Scientist: What surface does the binder cover on our target, the ribosomal N-acetyltransferase YdaF from Chryseobacterium?

Colleague: It lies across a strand near the N-terminus, the surrounding loops and one face of a nearby helix. Every structure and outcome here is computed, and none comes from an experiment.

Scientist: The target sequence is MEDVIILRKLSVHDTEVLSTLANNRNIWNNMRDIFPHPYTIDDAKNFIAMVSKEDLQLTFGIDFNNQLVGVISFIKQPDVYRKSIEIGFWIGEEYWKKGITSTSIKKMIDYAENSLDVNRIFANVFEHNIASMKVLKNNGFIEEGISIDAVYKNNQFHNLHRFYLLVKNG

The starting minibinder, 63 residues long, is MSSLKAQIPFIKDPAVKRALQELAEAGDLDGLEEIAAEQSEDESLSLEDRRQSQAILDDVRRR

Each step makes replacements in the incumbent, the leading design at that point. The first pairs Arg51 to Val with Ala55 to Trp in the binder's fourth helix. Arg51 touches target Val4 and Asn66, and Ala55 touches target Arg8. What happens?

Colleague: The pair is predicted to destabilize the complex severely, and no reliable binding arrangement emerges. Valine may be too short or tryptophan too bulky, but their effects cannot be separated.

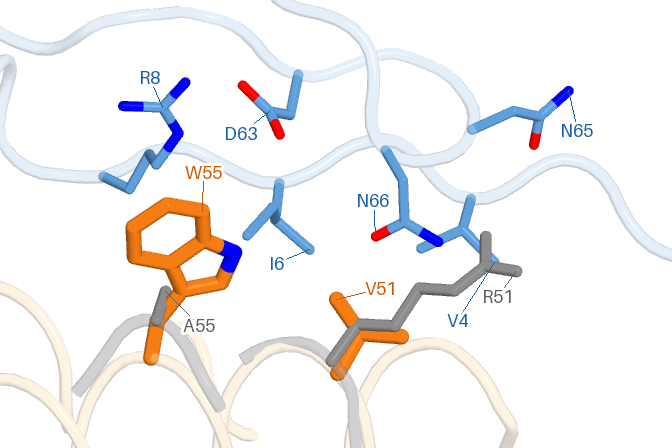
Arg51 to Val and Ala55 to Trp near target Val4, Arg8 and Asn66, with old side chains gray, new ones orange and target residues blue. The close-ups each come from a single predicted structure, whose polar contacts are dashed; the text follows the consensus of the predictions, so the two can differ.

Scientist: Next is Phe10 to Asn, in the first helix. The ring sits against target Leu7, Phe60, Lys107 and Tyr111.

Colleague: That scores far below the incumbent, and the binder's placement becomes uncertain. A small polar amide probably cannot fill this largely hydrophobic pocket.

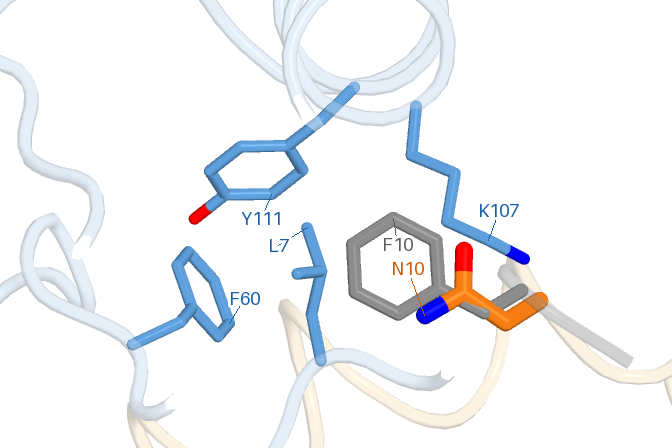
Phe10 to Asn, overlaid on the earlier pose, with target Leu7, Phe60, Lys107 and Tyr111.

Scientist: What about Ile35 to Val with Arg62 to Glu? Ile35, in the third helix, has no lasting target contact, while Arg62, in the fourth, touches target Ser11.

Colleague: This is a better predicted binder and becomes the incumbent. Val35 stays off the interface, and Glu62 hydrogen-bonds to Ser11. That bond may help, as may removing positive charge near target Lys9, though neither replacement is tested alone.

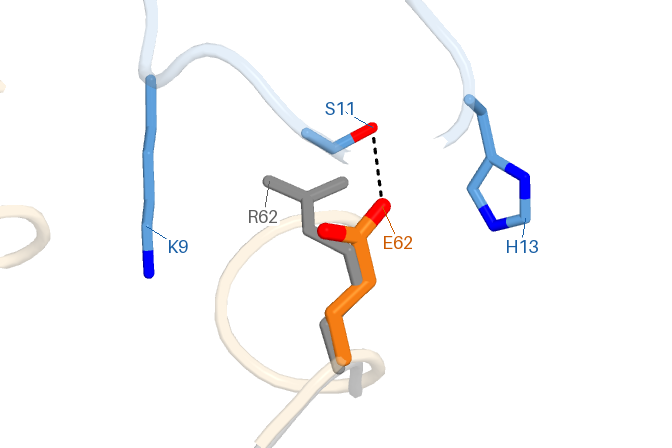
Arg62 to Glu beside target Lys9, Ser11 and His13.

Scientist: Now Phe10 to Met with Leu47 to Lys. Phe10 occupies that pocket, and Leu47, in the fourth helix, rests on target Val4.

Colleague: The result is a far poorer predicted binder, without a dependable docking position. Methionine lacks the flat ring and lysine brings charge to a hydrophobic contact, so either could be responsible.

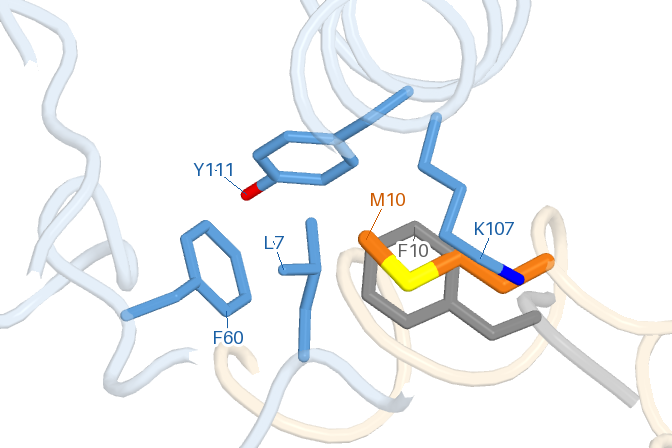
Phe10 to Met among target Leu7, Phe60, Lys107 and Tyr111.

Scientist: And Leu47 to Trp alone, at that same contact with Val4?

Colleague: It scores about level with the incumbent, so Leu47 stays. Tryptophan reaches target Met1 and Glu2 as well as Val4, while binder Arg51 gains a salt bridge to target Asp63 and a hydrogen bond to Asn66. The added contacts don't explain the unchanged result.

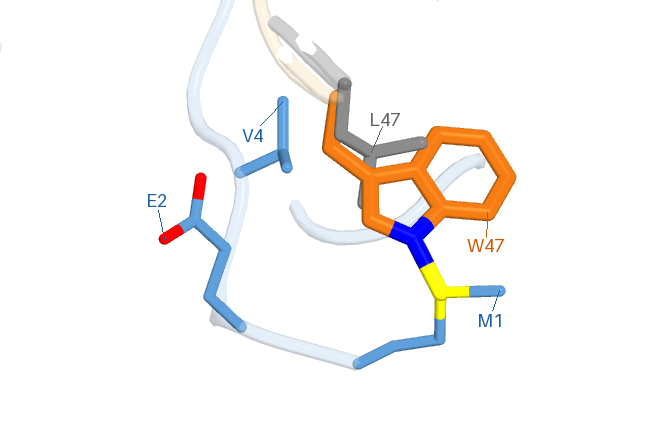
Leu47 to Trp beside target Met1, Glu2 and Val4.

Scientist: In the first helix, take Ser3 to Glu with Ala6 to Pro. Ser3 touches target Lys9 and Gln57, and Ala6 nestles against Gln57, Phe60 and Tyr111.

Colleague: Together they are predicted to destabilize the complex. Glu3 only grazes target Glu54 and Asp55, and Pro6 has no persistent contact. Binder Pro9 picks up Tyr111, but binder Asp59 loses Lys9. Charge repulsion at Glu3 and helix distortion by Pro6 are both plausible.

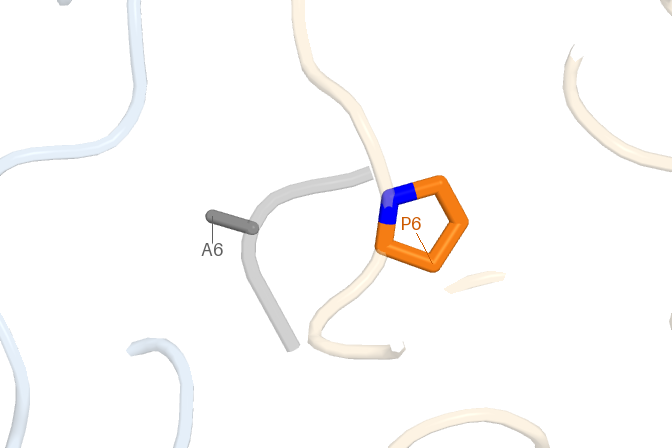
Ala6 to Pro, with the old binder overlaid on the new pose and no target residue near enough to draw.

Scientist: Suppose we make only Ala6 to Ile, in that spot against Gln57, Phe60 and Tyr111?

Colleague: It scores far below the incumbent. Ile6 merely brushes Gln57, binder Ser3 loses target Lys9, and binder Gln7 loses target Arg8. The branched side chain probably wedges the helix away from the surface.

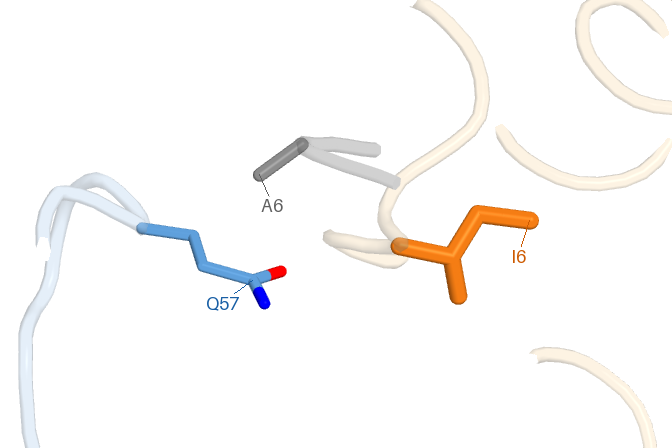
Ala6 to Ile near target Gln57, with the old binder overlaid on the new pose.

Scientist: Then comes Ala55 to Gly, where the methyl group meets target Arg8.

Colleague: Glycine gives a poorer predicted binder and holds no steady contact. Losing the methyl likely costs both packing and helix stability.

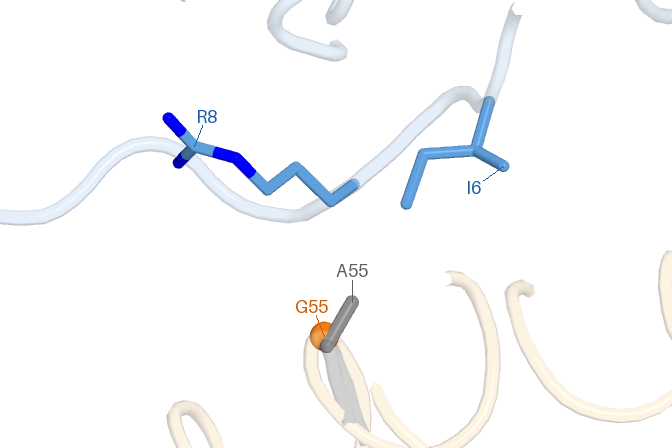
Ala55 to Gly near target Ile6 and Arg8.

Scientist: How about Arg51 to Tyr? In the incumbent, the arginine lies along target Val4, Ile6 and Asn66.

Colleague: This replacement is predicted to stabilize the complex, and it carries forward. Tyrosine keeps those neighbors and adds target Asn65, while binder Ser2 gains a hydrogen bond to the backbone of target Gln57. A ring with a polar tip seems suited to hydrophobic residues bordered by asparagines.

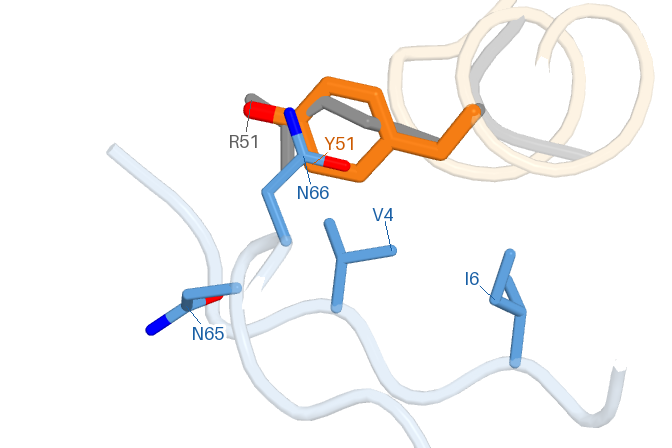
Arg51 to Tyr against target Val4, Ile6, Asn65 and Asn66.

Scientist: Nearby is Glu48 to Val. The glutamate touches target Val4 and forms a salt bridge with target Lys107.

Colleague: That scores below the incumbent. Valine still meets Val4, but the salt bridge disappears, which is the likely cost.

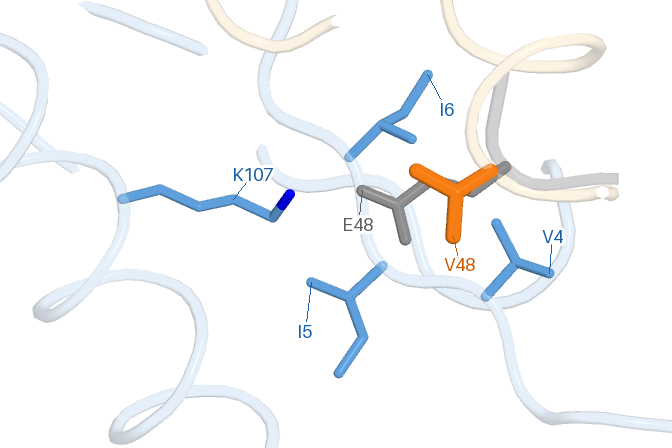
Glu48 to Val near target Val4, Ile5, Ile6 and Lys107.

Scientist: Back in the first helix, what of Gln7 to Glu? The glutamine leans on target Arg8.

Colleague: It is a poorer predicted binder. Glu7 keeps Arg8 and hydrogen-bonds to the backbone of target Lys9, while binder Ser2 loses its bond to Gln57. No salt bridge appears, so the charge may be partly buried without compensation.

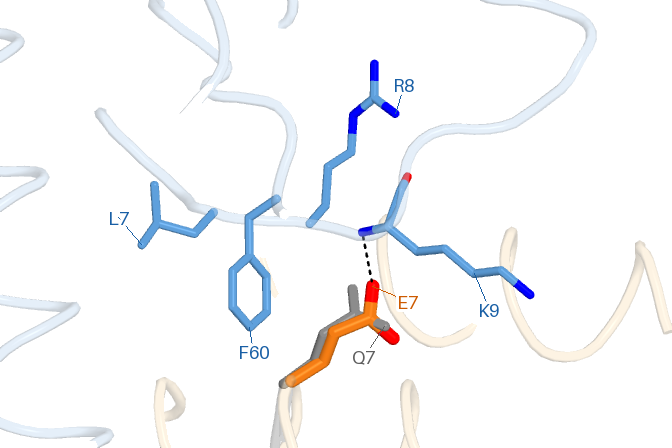
Gln7 to Glu among target Leu7, Arg8, Lys9 and Phe60.

Scientist: And Glu48 to Met, again at the contact with Val4 and the bridge to Lys107?

Colleague: Methionine is predicted to destabilize the complex. Like valine, it keeps only the Val4 contact. With both short and long hydrophobic side chains falling behind, the negative charge appears to be what matters.

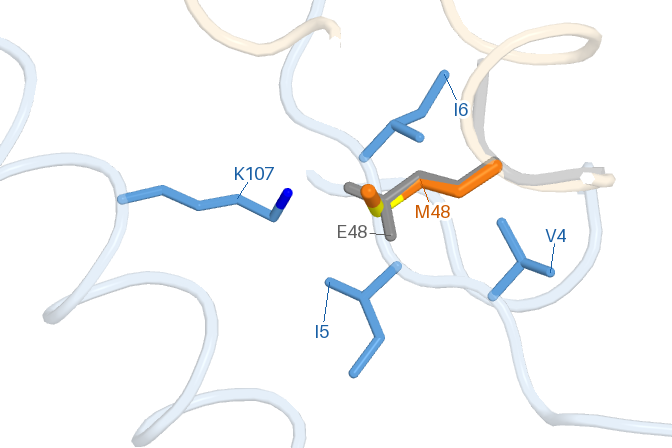
Glu48 to Met near target Val4, Ile5, Ile6 and Lys107.

Scientist: What does Gln7 to Met do where the glutamine meets Arg8?

Colleague: The score hardly moves, and Gln7 is retained. Methionine keeps Arg8, though binder Ser2 loses its Gln57 bond and binder Asp59 loses Lys9. The amide therefore seems dispensable, and the lost Ser2 bond alone probably doesn't explain the Glu7 result.

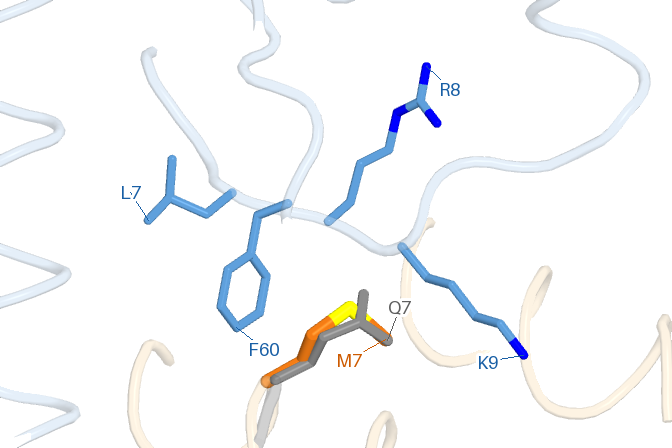
Gln7 to Met among target Leu7, Arg8, Lys9 and Phe60.

Scientist: Consider Phe10 to Asp, in the pocket of target Leu7, Phe60, Lys107 and Tyr111.

Colleague: It is a much poorer predicted binder, with no trustworthy placement. Even with Lys107 nearby, a short charged group seems unable to substitute for the ring's hydrophobic bulk.

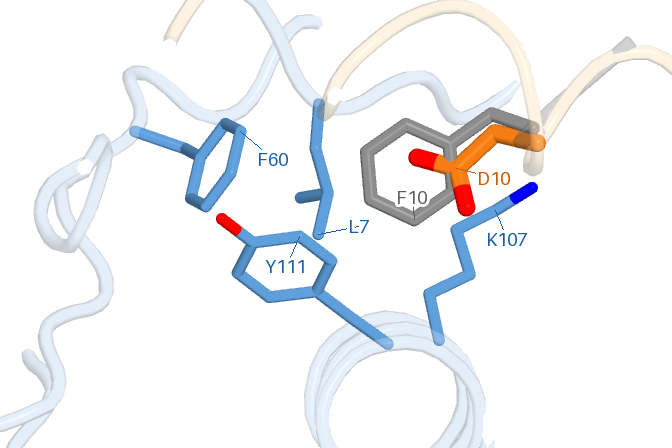
Phe10 to Asp, overlaid on the earlier pose, with target Leu7, Phe60, Lys107 and Tyr111.

Scientist: Now combine Ser3 to Gln with Gln7 to Glu. Ser3 touches target Lys9 and Gln57, and Gln7 touches Arg8.

Colleague: The combination scores far below the incumbent. Gln3 hydrogen-bonds to Lys9 and the backbone of target Glu54, and rests against Glu54 and Gln57. Glu7 bonds to the Lys9 backbone but leaves Arg8. Elsewhere, binder Ser2 loses its Gln57 bond, Tyr51 loses Asn65 and Asp59 loses Lys9. The drop exceeds that of Glu7 alone, suggesting that the longer Gln3 shifts the binder in this pairing.

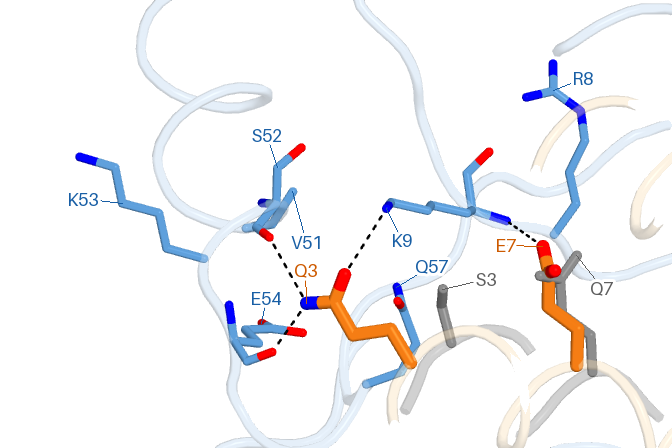
Ser3 to Gln and Gln7 to Glu near target Arg8, Lys9, Glu54 and Gln57.

Scientist: What about Pro9 to Phe, in the first helix? The proline only skims target Ser115.

Colleague: Phenylalanine is predicted to stabilize the complex, making this the incumbent. Its ring lies against Asp110, Tyr111 and Asn114 on the target helix. Binder Gln7 gains contact with target Lys9, while binder Asp59 loses its packing there. The ring probably covers surface that proline leaves open, and removing proline may also steady the helix.

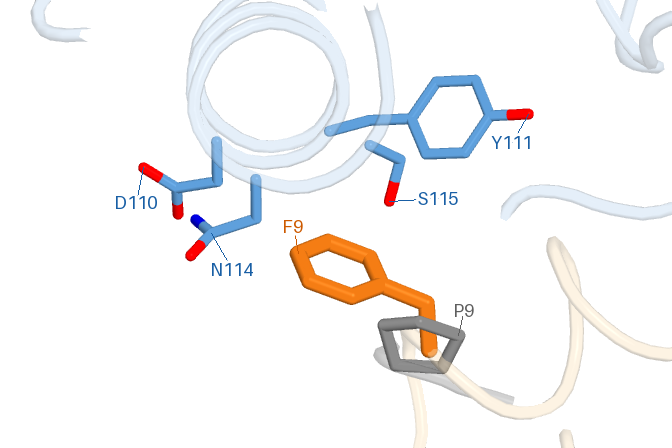
Pro9 to Phe beside target Asp110, Tyr111, Asn114 and Ser115.

Scientist: Which design comes out best overall?

Colleague: The one carrying Pro9 to Phe, Ile35 to Val, Arg51 to Tyr and Arg62 to Glu. It is a far better predicted binder than the start, with a confidently modelled interface. In that model, binder Asp59 forms a salt bridge with target Lys9, and Glu62 no longer shows its bond to Ser11.

Its sequence is MSSLKAQIFFIKDPAVKRALQELAEAGDLDGLEEVAAEQSEDESLSLEDRYQSQAILDDVRER

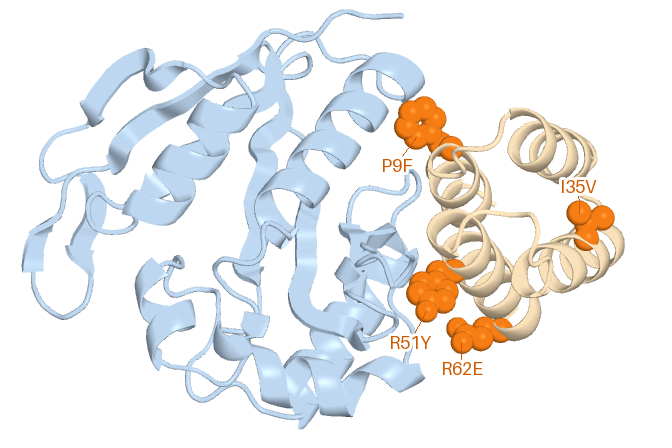
The whole final complex, with the target pale blue, the binder pale orange and side chains that differ from the start as orange spheres.

Scientist: So what does this target want from a binder?

Colleague: The predictions favor aromatic rings at binder positions 9, 10 and 51: Phe9 against the target helix around Tyr111, Phe10 in the pocket by Leu7 and Phe60, and Tyr51 across Val4, Ile6 and the asparagines. They favor alanine at 6 and 55, where the helices approach the target closely, and glutamate at 48 to pair with target Lys107. Position 47 accepts leucine or tryptophan, and position 7 glutamine or methionine. Serine is the safer choice at 3, although its alternatives appear only in pairs.

They argue against small polar or charged residues at 10, branched bulk at 6, glycine at 55, glutamate at 7, and trading the salt bridge at 48 for a hydrophobic side chain.